Editing a nanobody against a fungal RRM domain

The starting design is a nanobody that lays its three CDR loops, and part of its framework, across the strands of an RRM domain-containing protein from Agaricomycotina. All structures and binding effects here are predictions, and none has been measured.

Target: MSFTQPNATLYVHNLNDKVKKEELRTQLYALFTTYGRVVDIVAMKGPRMRGQAFLVFADLAGATAALRACEGIVFYDKPMVRRRLMEFR

Starting design: EVQLQASGGGFVQPGGSLRLSCAASGATFGVYSVGWFRQAPGKEREFVSAISWITDRIHYYADSVKGRFTISRDNSKNTVYLQMNSLRAEDTATYYCAWRGITDDGTEVEYWGQGTQVTVSS

In silico complex, binder last:
Amino acid sequence: MSFTQPNATLYVHNLNDKVKKEELRTQLYALFTTYGRVVDIVAMKGPRMRGQAFLVFADLAGATAALRACEGIVFYDKPMVRRRLMEFR
Amino acid sequence: EVQLQASGGGFVQPGGSLRLSCAASGATFGVYSVGWFRQAPGKEREFVSAISWITDRIHYYADSVKGRFTISRDNSKNTVYLQMNSLRAEDTATYYCAWRGITDDGTEVEYWGQGTQVTVSS
């Protein structure tokens, strides 16, 4: 069984958790909107979700462009780590 | 630890409707996608539908169910639903829900619920 549709959501981690969530969302939006239409940016509460966010793009092309262009970028003094989420297989 | 419970299956005539539920219990931090799969006897398990746990505006459907099935979620109940309309005999299967998530060290994990039987017959 395989689920073959691409996922347009990027998972981002190693974000500076000293930055207020609203500022983080604003600056992440500004950075990533140049690669495609950003539908939502979600930073979830909880000890396992600190320094993490999901970037939801409208389509795969934007998500892919953002993944490639932002490799290794330093964001608020921390190197941002990100990857494209995979849809169910 | 996440535990998934699929329910709502049953017997229905062709053209009928059923609503499946998949309730999650335990911690749901890091969950990002919930999907429905089905397996008929002697066949491989196949994808049915998936929804983003992050936003309900992103959802996917297998071609065979598009237009007939609707996936939705209720985050307040940690539950995903599959509304199945215009059911056909070929929809007969055990339906499974599954959850994908990310641990705090970035490892992807996958959990599966117990199946619920859907039988479409005259």

Numbering runs sequentially along each chain. Binder CDR1 and CDR2 meet a largely hydrophobic patch that includes target Val42, Met49, Phe54 and Val56. CDR3 reaches target Tyr11, Arg83 and Leu85, and joins the framework around target Phe88. Each mutant is built from the running best and compared with it.

We begin with Y32R, A98W and I102V. Binder Tyr32 rests on target Phe54 and Leu85, Ala98 on target Phe88, and Ile102 on target Tyr11 and Leu85. Predicted binding goes down, and no reliable pose emerges. Charge beside hydrophobic residues, added bulk or a shortened contact could each be responsible.

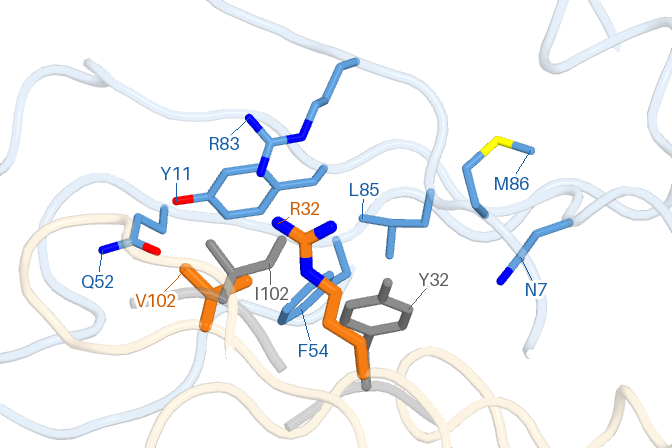
Y32R and I102V overlaid on the earlier pose near target Tyr11, Phe54 and Leu85, with old side chains gray, new ones orange and target residues blue. Dashes in these pictures mark polar contacts in a single prediction; a bond that most other predictions lack is treated as absent in the text.

Next come G30I, I58D and I102G. Binder Gly30 grazes target Met49 and Ile58 grazes target Val56, while Ile102 sits as before. Modelled binding is reduced, and the placement becomes uncertain. Glycine removes the side chain covering target Tyr11 and Leu85, a plausible cost, though the other edits may contribute.

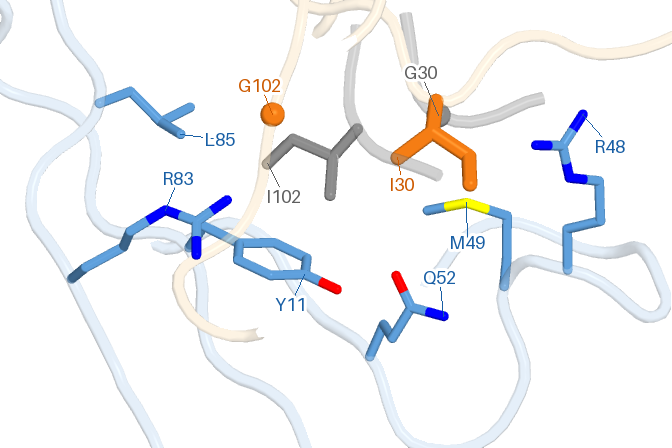
I102G and G30I overlaid on the earlier pose near target Tyr11, Met49 and Leu85.

Consider G35Y, W99I and G106E. Binder Gly35 and Trp99 brush target Phe88, and the Gly106 backbone hydrogen-bonds to target Arg83. Together the edits make for a worse predicted binder. With no trustworthy pose, contacts cannot tell us why.

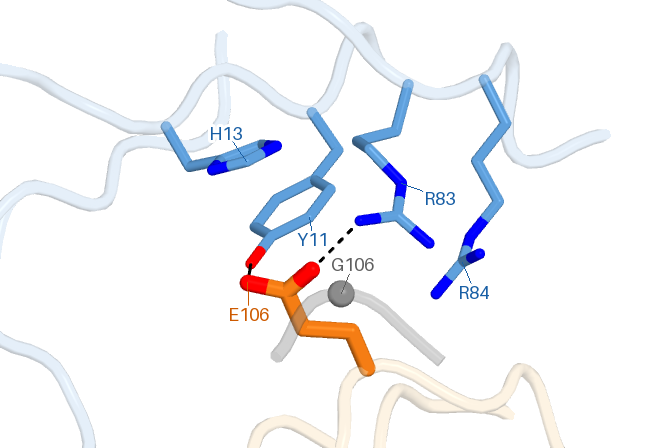
G106E near target Tyr11, His13 and Arg83.

R100K and G106A alter binder Arg100, which lies against target Phe88, and the same glycine. I'd call the pair neutral for predicted binding, so the starting design stays. Lys100 touches target Thr4, Met86 and Phe88, and Ala106 keeps the backbone bond, although binder Ile102 loses target Leu85. Lysine probably serves because it preserves a long, positively charged side chain.

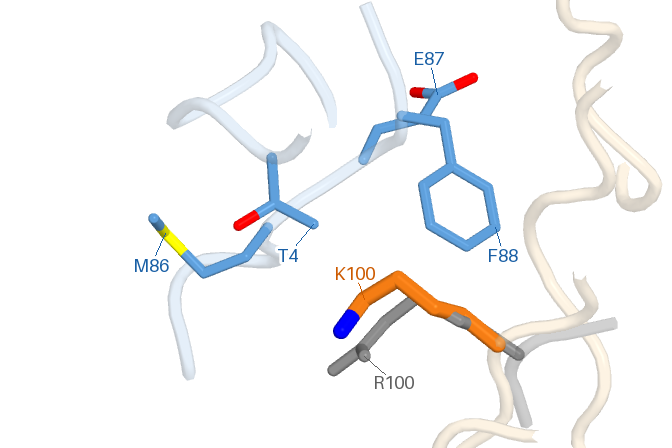
R100K near target Thr4, Met86 and Phe88.

F29W replaces binder Phe29, which leans on Arg48 and Met49 in a target loop. Computed binding goes up, making this the running best. Trp29 contacts target Gly46, Pro47 and Met49, and its larger ring likely covers more of that loop.

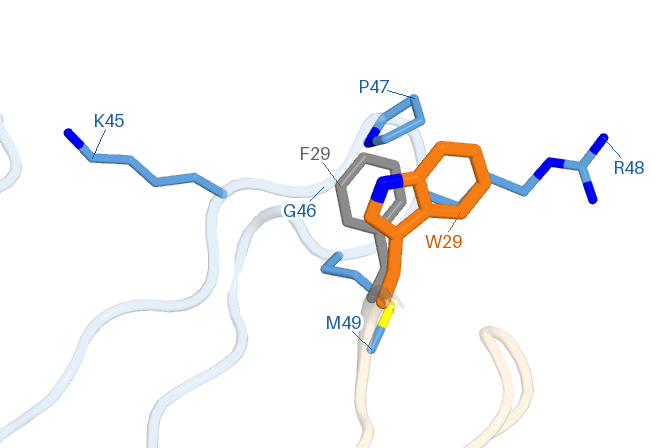
F29W near target Gly46, Pro47, Arg48 and Met49.

Now take Y32T, S52N and G106Y. Binder Tyr32 contacts target Phe54, Leu85 and the Met86 backbone, Ser52 skims target Glu87, and Gly106 bonds to target Arg83. Predicted binding improves, and all three carry forward. Thr32 retains target Phe54, and Asn52 hydrogen-bonds to target Glu87. Tyr106 keeps the backbone bond while reaching target Tyr11, His13 and Gln52. Its ring may fill unused space, but neighboring contacts also change, and no edit earns sole credit.

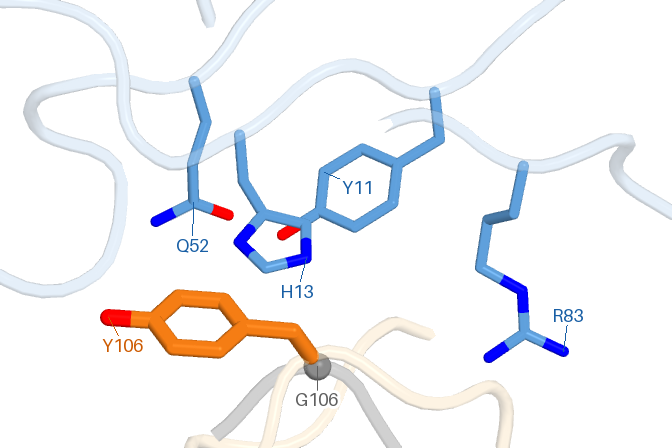
G106Y near target Tyr11, His13, Gln52 and Arg83.

A27I, W29E and G30D all fall in CDR1. Binder Ala27 has no stable partner, Trp29 now lies on target Arg48, and Gly30 brushes target Met44 and Met49. The result is a worse binder in the model. Ile27 and Glu29 hold no lasting contact, Asp30 only grazes target Met49, and binder Arg100 and Tyr106 lose backbone bonds. Despite its arginine, this target loop seems to prefer nonpolar surface to acids.

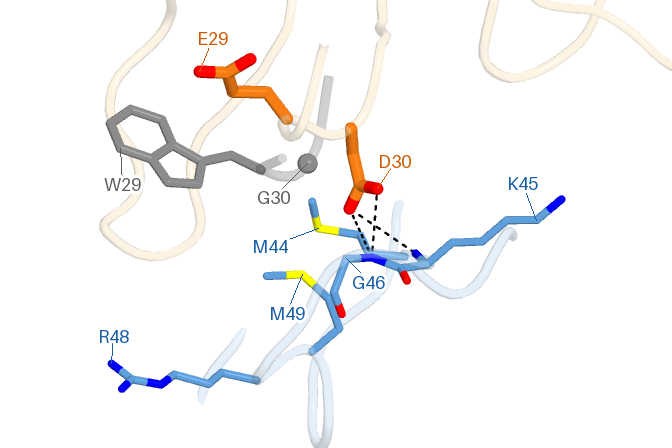
G30D and W29E near target Met44, Arg48 and Met49.

T28I, D104E and D105G change peripheral binder residues, of which only Asp104 even brushes the target, at Arg48. I'd call the trio a winner for predicted binding, and it joins the running best. None of the new residues touches the target consistently, so contacts leave the gain unexplained.

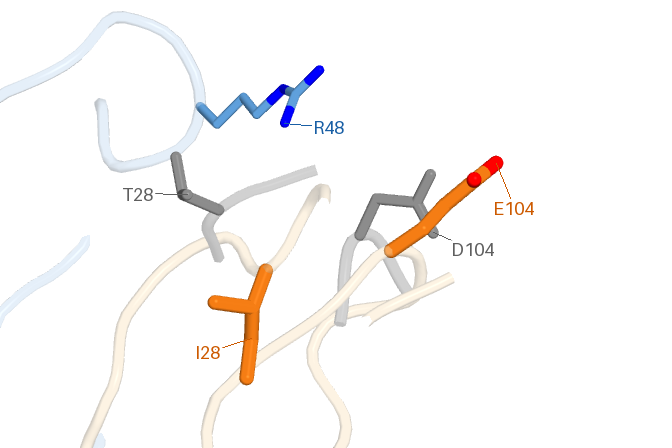
D104E and T28I with target Arg48.

V34R replaces binder Val34, at the fringe of target Phe88. Expected binding goes down. Arg34 still only grazes that ring, and binder Arg100 gains target Met86, so contacts explain little. Perhaps a long, charged residue fits poorly within the nanobody here.

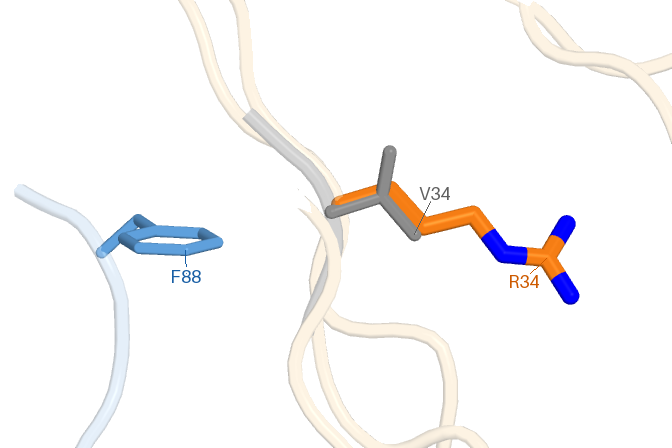
V34R near target Phe88.

T107K changes binder Thr107, which skims target Arg83. Predicted binding is essentially unchanged, and the edit is not kept. Lys107 is equally marginal, which suggests a position that matters little to the interface.

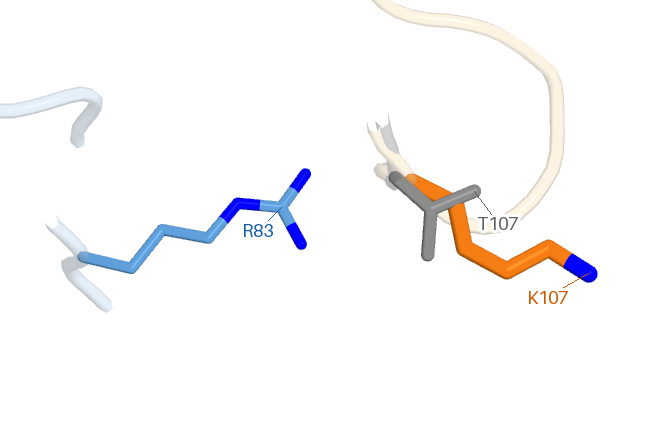
T107K near target Arg83.

Turn to N52I, A98N and T107L. Binder Asn52 now only brushes target Asn7 and Glu87, Ala98 sits on target Phe88, and Thr107 skims target Arg83. These make for a roughly unchanged predicted binder, and the running best stands. The pose shifts: Ile52 meets target Phe88, while Asn98 and Leu107 have no persistent partner. Gains and losses may cancel.

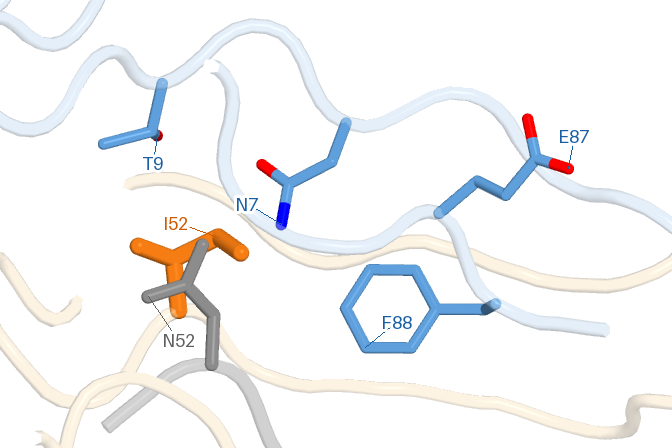
N52I near target Asn7, Glu87 and Phe88.

R100L and I102F both alter CDR3. Binder Arg100 contacts target Thr4 and Phe88 and hydrogen-bonds to the target Met86 backbone, while Ile102 covers target Tyr11 and Phe54. I'd call the pair a heavy loser for predicted binding, and no dependable pose remains. Leucine's side chain cannot make that bond, and phenylalanine may crowd the target's rings.

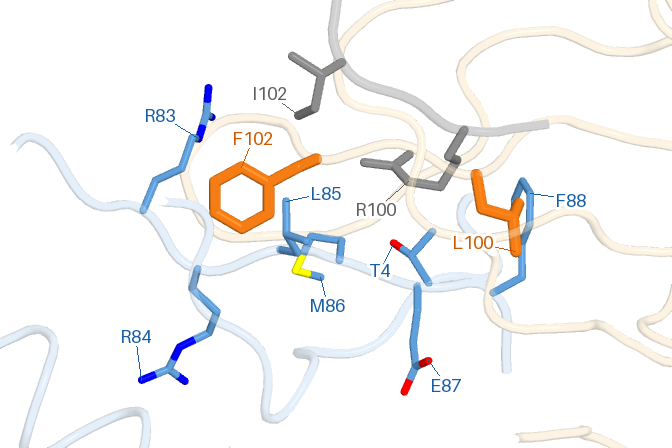
I102F and R100L overlaid on the earlier pose near target Thr4, Met86 and Phe88.

V34Y, T55L and R100S replace binder Val34 beside target Phe88, Thr55 on target Val56, and Arg100 with the contacts just described. Computed binding goes down sharply, without a credible pose. Serine probably lacks the necessary reach, though the two bulkier residues could also interfere.

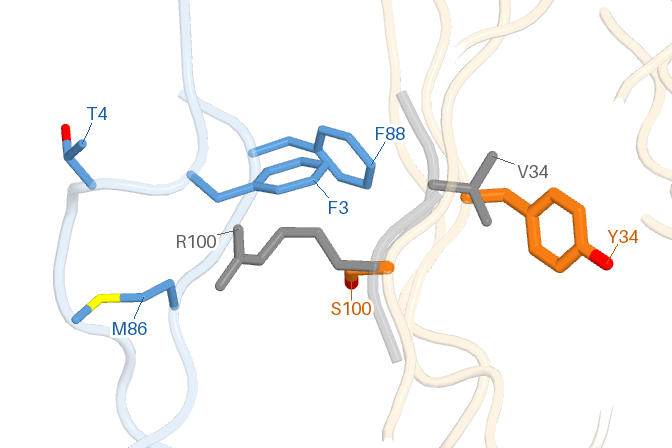
R100S and V34Y near target Thr4, Met86 and Phe88.

G30A and D56S edit binder Gly30, which brushes target Met44 and Met49, and Asp56, which has no regular partner. Modelled binding improves, and both are kept. Ala30 nestles against target Met44, Met49 and Phe54, and binder Arg100 gains target Met86. A methyl group may be just enough for this hollow, since isoleucine and aspartate appeared in losing mutants. Ser56 stays out of steady contact, but an indirect contribution remains possible.

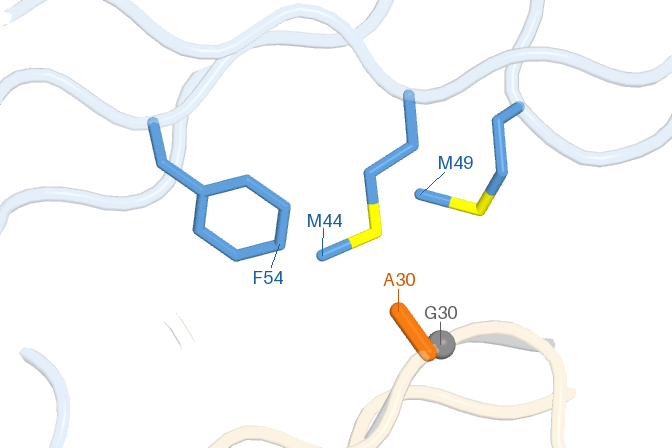
G30A near target Met44, Met49 and Phe54.

I54Y replaces binder Ile54, which sits on target Val42 and Phe54. It makes for a far worse predicted binder. Tyr54 keeps both partners and binder Tyr106 gains target Tyr11, but binder Thr55 loses target Val56. The larger ring likely fits badly and displaces its neighbor.

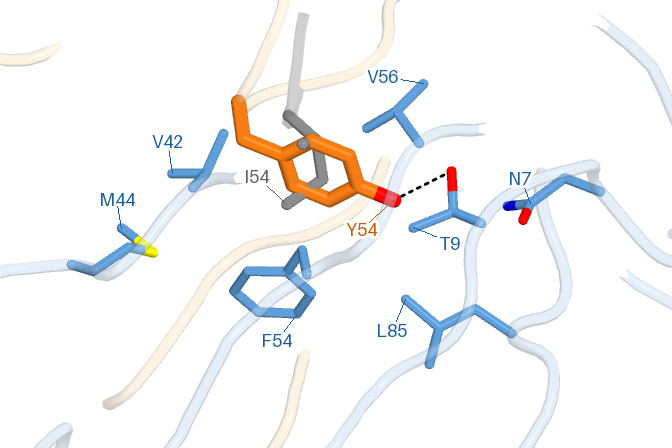
I54Y near target Val42, Phe54 and Val56.

Then come W29E, R100Y and E108S. Binder Trp29 lies on target Arg48 and Met49, Arg100 on target Thr4, Met86 and Phe88, and Glu108 on target Leu85. Arg100 and Glu108 both hydrogen-bond to the target Met86 backbone. I'd call the set a severe loser for predicted binding, with no convincing pose. Disturbing several anchors at once is the likely cause.

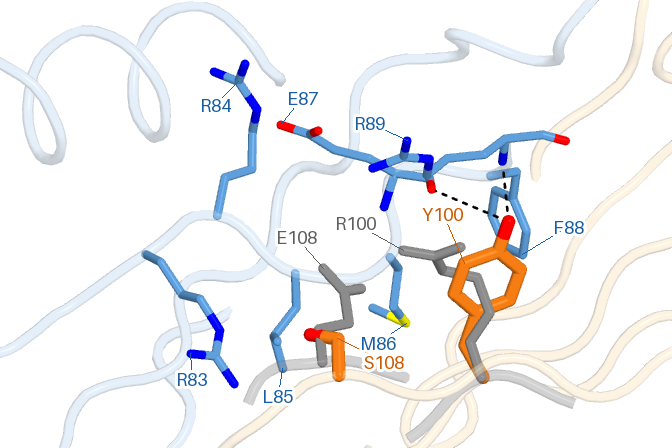
R100Y and E108S near target Leu85, Met86 and Phe88.

The best design overall carries T28I, F29W, G30A, Y32T, S52N, D56S, D104E, D105G and G106Y. It is predicted to bind far better than the start, with a confidently modelled interface.

Final design: EVQLQASGGGFVQPGGSLRLSCAASGAIWAVTSVGWFRQAPGKEREFVSAINWITSRIHYYADSVKGRFTISRDNSKNTVYLQMNSLRAEDTATYYCAWRGITEGYTEVEYWGQGTQVTVSS

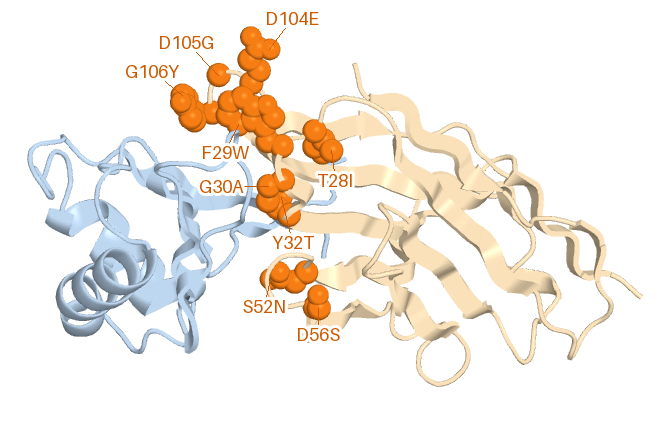
The final complex, with the target pale blue, the binder pale orange and side chains that differ from the start as orange spheres.

The predictions favor closely fitted, mostly nonpolar contacts with this target. The binder wants a large aromatic at 29 against the target's Met49 loop, alanine at 30, and compact isoleucine at 54 on target Val42 and Phe54. Threonine at binder 32 and tyrosine at 106, beside target His13 and Gln52, are favored as part of a group. Binder Ile102 is worth keeping on target Tyr11, although its replacements always came with other edits.

Along the target's Leu85 to Phe88 stretch, the models favor a long, positive side chain at binder 100, with Ser33 and Glu108 supplying further hydrogen bonds to the target backbone, and Phe37, Ala50 and Ala98 surrounding target Phe88. They argue against tyrosine at binder 54 and arginine at 34 and, less directly, against acids at 29 and 30 or an uncharged residue at 100.